Designing a minibinder against UPF0301 protein DCM54_15070

The target is UPF0301 protein DCM54_15070, from Gammaproteobacteria.

Target sequence: MAVSPKQHAQLLIVEEDSFGGKFLIALPSLQGDFFQHTITLVIDHSDSGAFGLVINKTADLNLSDLVSTDFNLPPAQLPVLLGGPVEQDHLYFLHSTEKSYTDSYCINGDVTLTTSAELLDDLSREQAPENMMALMGYAGWAAGQLESEVSRDAWLIAPFEKDVLFSTPLAERPVIAARNMGVDLNLIIGDTRQH

Starting binder: SREKLIFKLFLIMQMYLARYSQTDDEEEKERIIEEAAEAFAEFVKKNGLDVEGAYSRVLEILRSVMGEGSEELLDVMDEIREKLEEKLQ

Structure prediction before any mutation:
Amino acid sequence: MAVSPKQHAQLLIVEEDSFGGKFLIALPSLQGDFFQHTITLVIDHSDSGAFGLVINKTADLNLSDLVSTDFNLPPAQLPVLLGGPVEQDHLYFLHSTEKSYTDSYCINGDVTLTTSAELLDDLSREQAPENMMALMGYAGWAAGQLESEVSRDAWLIAPFEKDVLFSTPLAERPVIAARNMGVDLNLIIGDTRQH
Amino acid sequence: SREKLIFKLFLIMQMYLARYSQTDDEEEKERIIEEAAEAFAEFVKKNGLDVEGAYSRVLEILRSVMGEGSEELLDVMDEIREKLEEKLQ
Repeated sequence: MAVSPKQHAQLLIVEEDSFGGKFLIALPSLQGDFFQHTITLVIDHSDSGAFGLVINKTADLNLSDLVSTDFNLPPAQLPVLLGGPVEQDHLYFLHSTEKSYTDSYCINGDVTLTTSAELLDDLSREQAPENMMALMGYAGWAAGQLESEVSRDAWLIAPFEKDVLFSTPLAERPVIAARNMGVDLNLIIGDTRQH
Repeated sequence: SREKLIFKLFLIMQMYLARYSQTDDEEEKERIIEEAAEAFAEFVKKNGLDVEGAYSRVLEILRSVMGEGSEELLDVMDEIREKLEEKLQ
């Protein structure tokens, strides 16, 4: 398909999931914002808005602090991330795709989003997915908002890489995701890496 | 797939429910319900989904995210359902 730059931009707006499955890396224009220094996985993006999960902020809680003692989870075994500023009492799981549950949404061949308590049953029996994380809250964008923020250079859009999600320490995730696309984030942000 | 589409619809509704919960302005709440119903109707028409089945599945997913479930959010979904029939005309 041959399209002009203007028509290409319009196709992205009309096509659902334009930024879905990709990472958003916060750039300096997000001053004084929850998202400063963050990386977010976009779960879904459409002309109605976007839904994402921040993957590098801790909630300073363990999963055992949040769920019924009926699950018999070890207290220190699974730290919880703060997935965003919206509805922080909602619990989400991102995990590797060898397991699927009633309310699982496969984002791609490497990562699945699950909201079902069935995953907690598997966790209590040491049968949880090989890679997983728990997140509270989410990031939301109104219709057109994410596109506007990208056009104003608020976000660096990076391709999904499962090792960023499952094999990279929290603090390194933004830098590694940018590096995988050939970008040195420390040079662009010029942030607090003082000598 | 139909299940992928249902989950996308849930995410869209989740954003409207979040906006509803963050305001005390009754006029804004009513506007949000209207907008949510319109978005739901457009999505099901565009993708050929059965309205009743899609609504039921979205509610199931919402309940799983909340655990015990918030009756307030379920009541908001009922209001959206009522407006939805108007938008499908």

All structures and binding effects described here are computed predictions, not measurements.

The first mutant, p.Phe43Leu with p.Ile61Pro, is predicted to bind worse than the starting design and is dropped. Binder Phe43, in helix 2, has no lasting contact with the target, while Ile61, in helix 3, rests against target Asp103. The mutant cannot be placed reliably. Proline lacks a backbone NH and may disrupt helix 3, though either edit could be responsible.

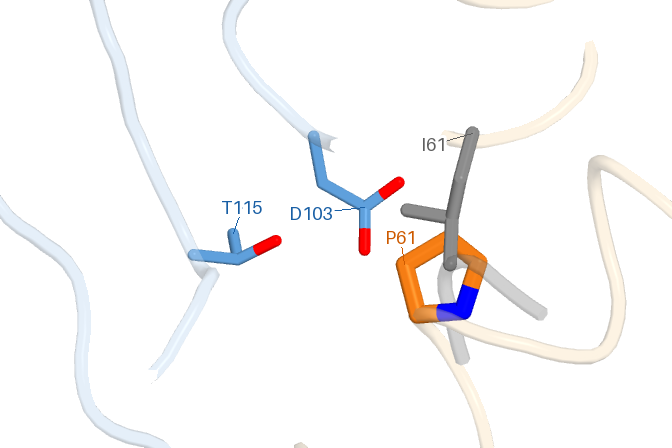
The p.Ile61Pro edit, laid onto the earlier design's pose near target Asp103 and Thr115, with the old side chain gray, the new one orange and target residues blue. Throughout, dashed lines are the polar contacts of just the one model drawn; some don't hold up in repeat predictions, and the text doesn't count them.

After p.Lys4Phe and p.Leu11Trp, both in helix 1, the modelled interface is less stable, so the starting design remains the current lead. Binder Lys4 lies against target Tyr105, and Leu11 against target Asp44 and Phe51. No dependable binding geometry emerges for the mutant. Tryptophan may be too bulky here, or the lost charge may matter.

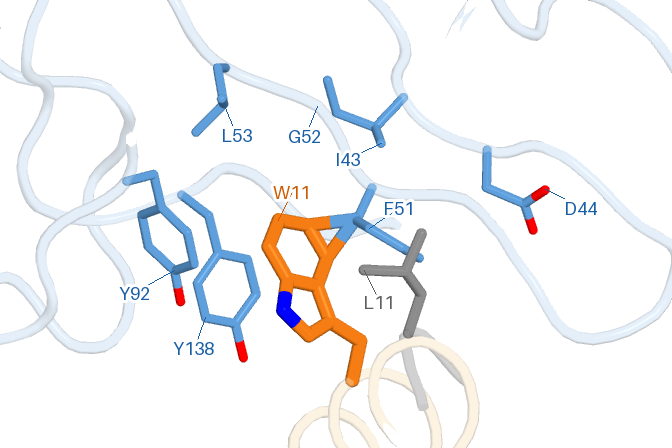
The p.Leu11Trp edit among target residues including Ile43, Asp44 and Phe51.

With p.Gln14Asn and p.Phe43Met, the binder is expected to lose affinity, and neither edit is kept. Binder Gln14, in helix 1, hydrogen-bonds to target His90 and Tyr92 and shares a backbone hydrogen bond with Tyr138. Asparagine offers the same amide with less reach, while the change at binder position 43 could affect the fold. The mutant's placement is too uncertain to separate these possibilities.

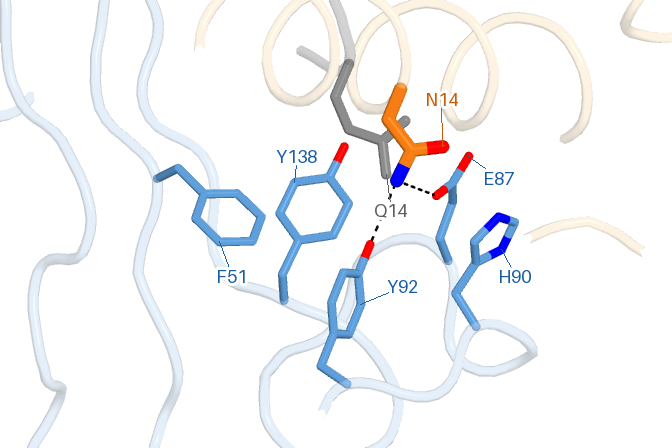
The p.Gln14Asn edit near target His90, Tyr92 and Tyr138.

The p.Phe7Met mutant is predicted to bind far better and becomes the current lead. In helix 1, binder Phe7 contacts target Tyr105 and Leu113. Methionine keeps Tyr105 and exchanges Leu113 for Thr115, which binder Ile61 now touches too. A flexible hydrophobic chain probably lets the helices settle more closely than a rigid ring does.

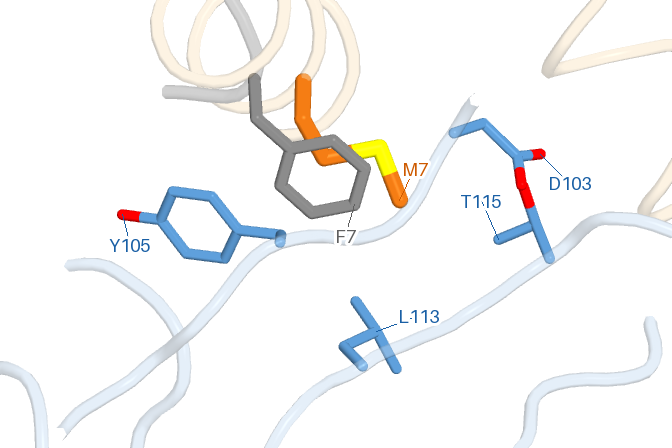
The p.Phe7Met edit with target Asp103, Tyr105, Leu113 and Thr115.

Following p.Lys4Arg and p.Leu11Phe, the modelled interface is much more stable, and both edits are carried forward. Binder Arg4 preserves the contact with target Tyr105 and adds a hydrogen bond to the backbone of Cys106. Binder Leu11 now sits against target Phe51 and Tyr105, and phenylalanine extends this to Ile43, Asp44 and Leu113. The ring seems to fill a largely hydrophobic patch of strands, although the edits must share the credit. Binder Ala18 and Leu73 lose touch with target Tyr138 and Glu87, respectively.

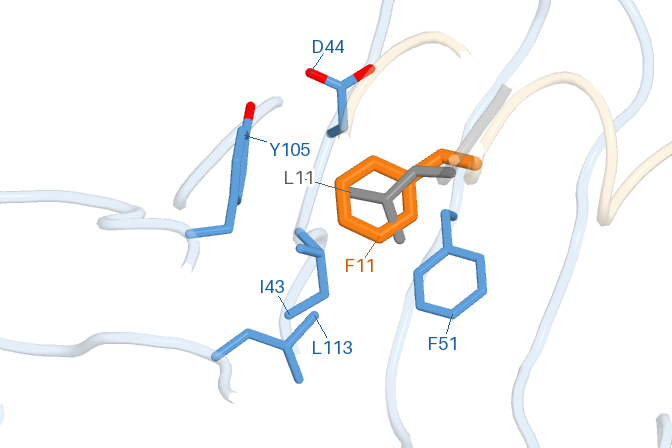
The p.Leu11Phe edit with target Ile43, Asp44, Phe51, Tyr105 and Leu113.

With p.Phe11Tyr and p.Ser64Lys, predicted affinity falls far below that of the current lead, which stands. The mutant has no trustworthy placement. Tyrosine may push a hydroxyl into the greasy surroundings of binder Phe11. In helix 3, binder Ser64 only grazes target Asp103 and Thr115, and a long lysine might not fit there.

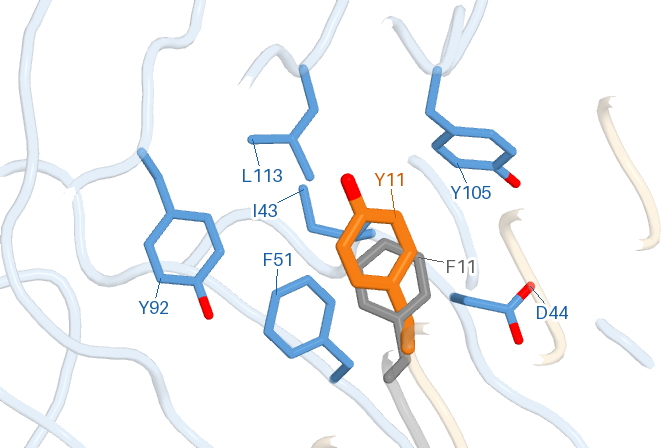
The p.Phe11Tyr edit among target residues including Ile43, Phe51 and Leu113.

The mutant carrying p.Arg19Gln and p.Tyr55Met is predicted to bind better and takes over as the current lead. Neither old side chain holds a lasting contact with the target. Binder Gln19, in helix 1, just brushes target Ala142, and Met55, in helix 3, stays clear. Elsewhere, binder Arg4 gains a hydrogen bond to target Tyr105 and Leu73 returns to target Glu87. The effect may be indirect, since contacts at the edited positions explain little.

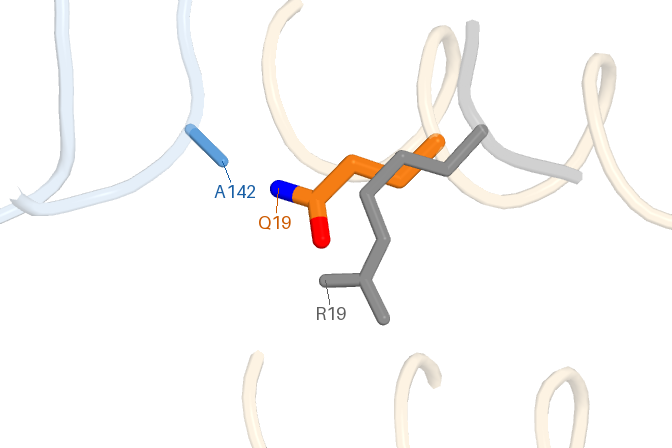
The p.Arg19Gln edit beside target Ala142.

After p.Phe11Met and p.Val65His, the modelled interface is far less stable, and both are discarded. Binder Val65, in helix 3, nestles against target His90, Tyr92 and Thr115, and its backbone hydrogen-bonds to that of Leu91. The mutant's position on the target is unresolved. Histidine may be too large and polar for this niche, and methionine gives up the broad face of binder Phe11.

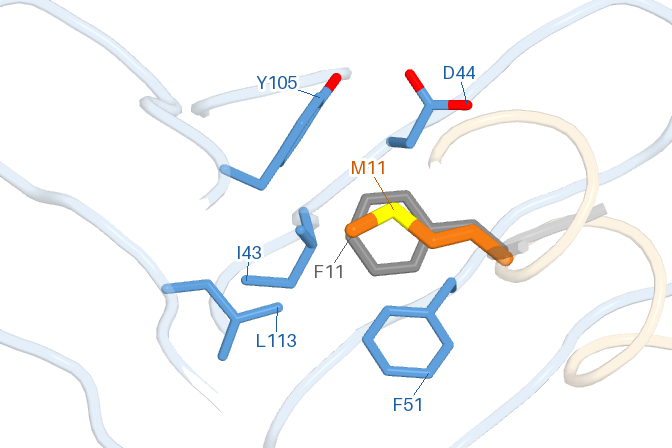
The p.Phe11Met edit with target Ile43, Asp44, Phe51, Tyr105 and Leu113.

With p.Gln14Leu and p.Met66His, a large loss of affinity is predicted, and the current lead is unchanged. Binder Leu14 retains contact with target Phe51 and Tyr138 but cannot hydrogen-bond to Tyr92. In helix 3, binder His66 touches target His90 as methionine does and adds a hydrogen bond to it. However, binder Ile61 loses target Thr115, Val65 loses its backbone bond to target Leu91, and Leu73 loses target Glu87. Together these changes suggest a less well seated binder.

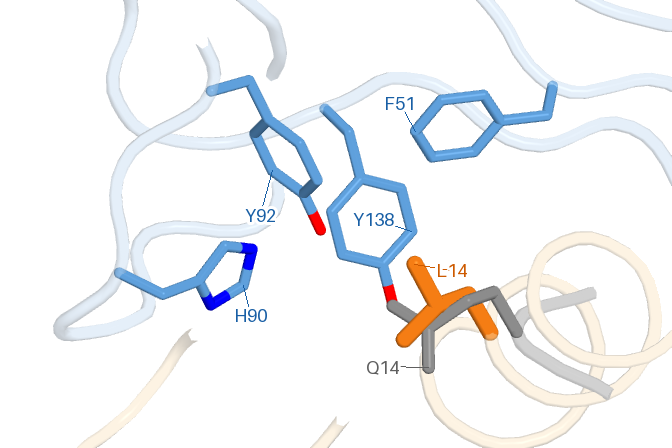
The p.Gln14Leu edit with target Phe51, His90, Tyr92 and Tyr138.

The p.Met15Lys mutant is predicted to bind far worse and is dropped. Binder Met15, in helix 1, lies over target Gly140 and Trp141. The lysine mutant cannot be positioned with confidence, plausibly because a long, charged side chain finds neither room nor a partner on this uncharged strand surface.

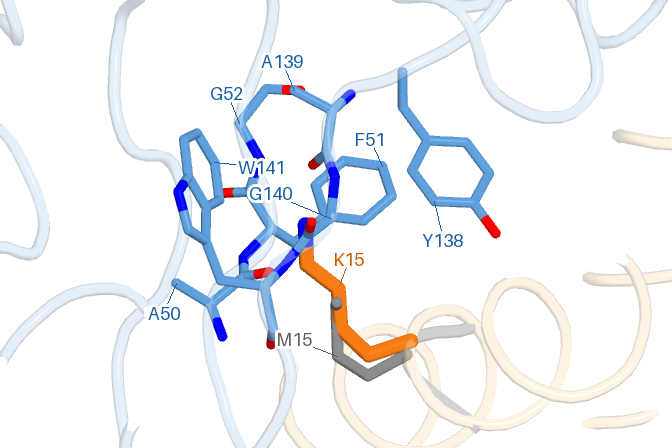
The p.Met15Lys edit, laid onto the earlier design's pose near target Ala50, Gly140 and Trp141.

Following p.Met15Leu and p.Ile61Tyr, the computed interface is much less stable, so neither is retained. Binder Leu15 keeps target Gly140 but trades Trp141 for Gly49 and Ala50. Binder Tyr61 keeps target Asp103 and loses Thr115. Target Asp103 also loses its contact with binder Met7 and its salt bridge with binder Arg57. The bulky tyrosine may disturb that cluster, though leucine could contribute to the loss.

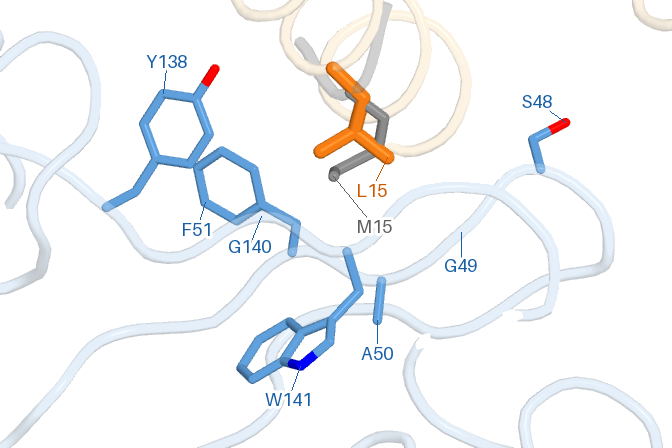
The p.Met15Leu edit near target Gly49, Ala50, Gly140 and Trp141.

With p.Leu73Arg, the binder is expected to lose a great deal of affinity, and the edit is rejected. Binder Leu73, in helix 4, leans on target Glu87. Arginine forms a salt bridge with that loop residue and a hydrogen bond to target His90. Meanwhile, binder Met15 gains target Gly49 and Ile61 loses target Thr115. The contacts do not readily explain the result, so new polar bonds alone are a poor guide.

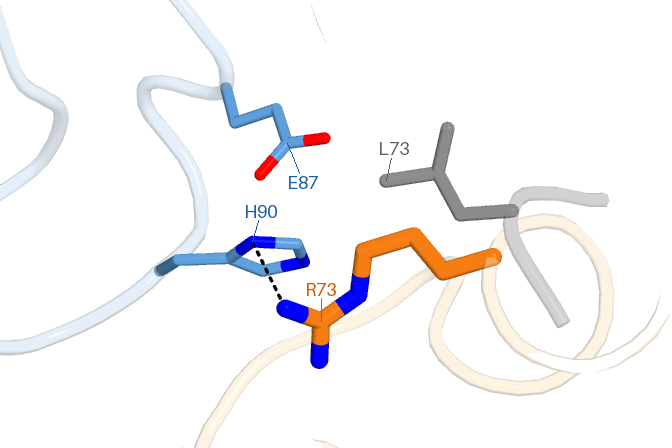
The p.Leu73Arg edit with target Glu87 and His90.

The p.Met15Ala mutant is predicted to bind better and becomes the current lead. Where binder Met15 presses on target Gly140 and Trp141, alanine only skims Ala50 and Trp141. Space is probably tight here, so a small residue that favors helices serves best. That reading also fits the lysine and leucine mutants.

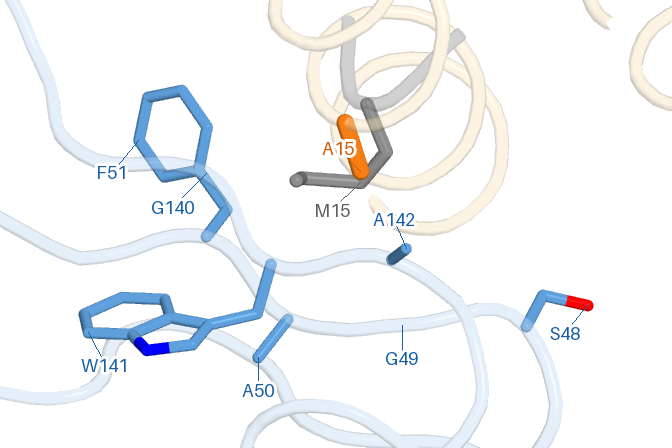
The p.Met15Ala edit near target Ala50, Gly140 and Trp141.

After p.Met7Ile and p.Val65Leu, the modelled interface is far less stable, and the current lead holds. Binder Met7 now stretches along target Asp103, Ser104 and Tyr105, while Val65 occupies its niche by target His90, Tyr92 and Thr115. No convincing arrangement emerges for the mutant. Although both edits are conservative, branched isoleucine may lack methionine's reach, and leucine may overfill the niche.

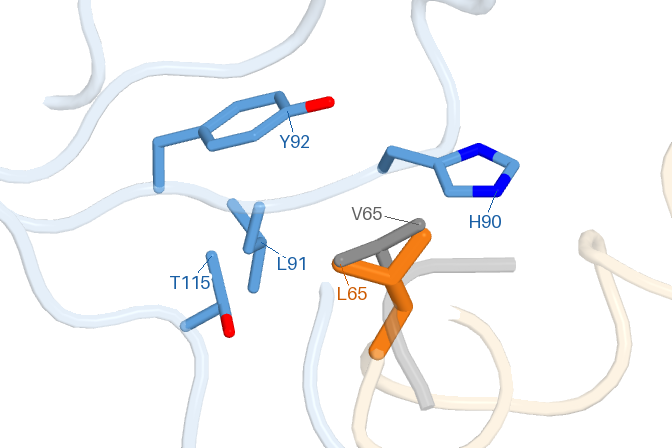
The p.Val65Leu edit with target His90, Leu91, Tyr92 and Thr115.

With p.Gln14Asn and p.Lys46Arg, predicted affinity is about level with the current lead, and the edits are not adopted. Binder Asn14 keeps the contacts with target Phe51 and Tyr138, replacing the hydrogen bond to Tyr92 with another to Tyr138. In helix 2, binder Lys46 faintly touches target Glu16, and arginine also grazes Asp47. The Tyr92 bond thus appears replaceable, and the earlier predicted loss with asparagine may reflect its partner edit or the different background.

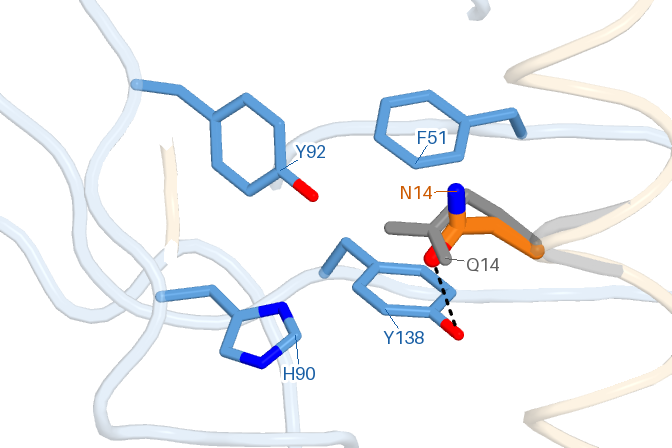
The p.Gln14Asn edit with target Phe51, His90, Tyr92 and Tyr138.

The p.Met66Ala mutant shows neither gain nor loss in predicted binding, so methionine stays. Binder Ala66 still touches target His90, which suggests that the far end of the methionine contributes little.

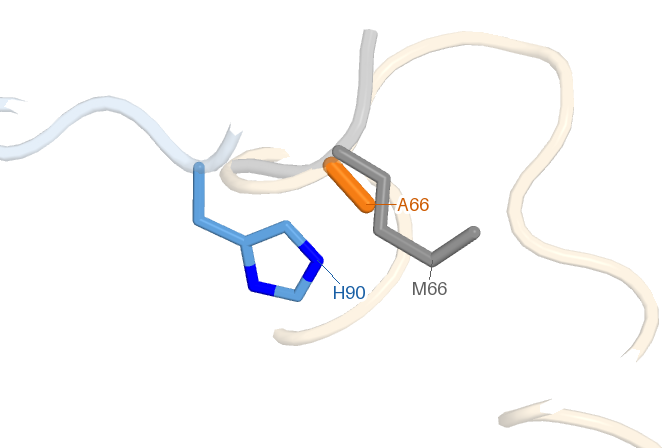
The p.Met66Ala edit beside target His90.

The best design overall carries p.Lys4Arg, p.Phe7Met, p.Leu11Phe, p.Met15Ala, p.Arg19Gln and p.Tyr55Met. It is predicted to bind far better than the starting design, with a confidently modelled interface.

Final binder: SRERLIMKLFFIMQAYLAQYSQTDDEEEKERIIEEAAEAFAEFVKKNGLDVEGAMSRVLEILRSVMGEGSEELLDVMDEIREKLEEKLQ

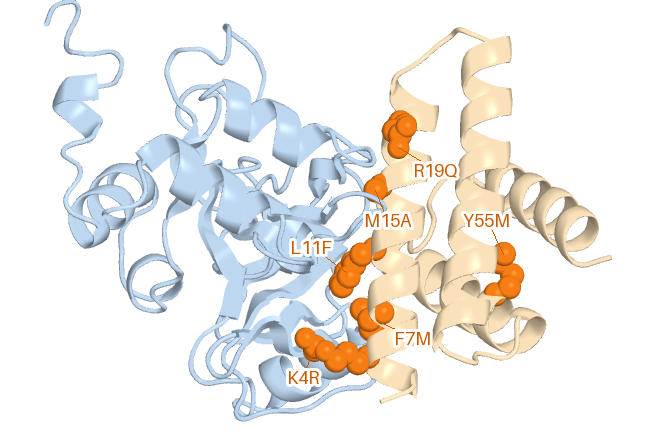
The whole final complex, with the target pale blue, the binder pale orange and side chains that differ from the start as orange spheres.

Against this target, the predictions favor an interface carried by binder helices 1 and 3. On helix 1, the clearest preferences are flexible methionine at position 7, beside target Tyr105, and small alanine at 15, near target Trp141. Favored as a pair are arginine at 4, bonding to target Tyr105 and Cys106, and phenylalanine at 11, covering the patch around target Ile43, Phe51 and Leu113. An amide suits position 14, next to target Tyr138, and binder Lys8 forms salt bridges with target Asp17 and Asp44.

On helix 3, the favored design pairs Arg57 with target Asp103 and keeps compact hydrophobic residues at 61 and 65, against target Thr115 and its surroundings. Position 66 accepts methionine or alanine. The predictions argue most directly against lysine at binder position 15 and arginine at 73. They also discourage replacing Phe11, Ile61 or Val65, although that evidence comes only from paired edits.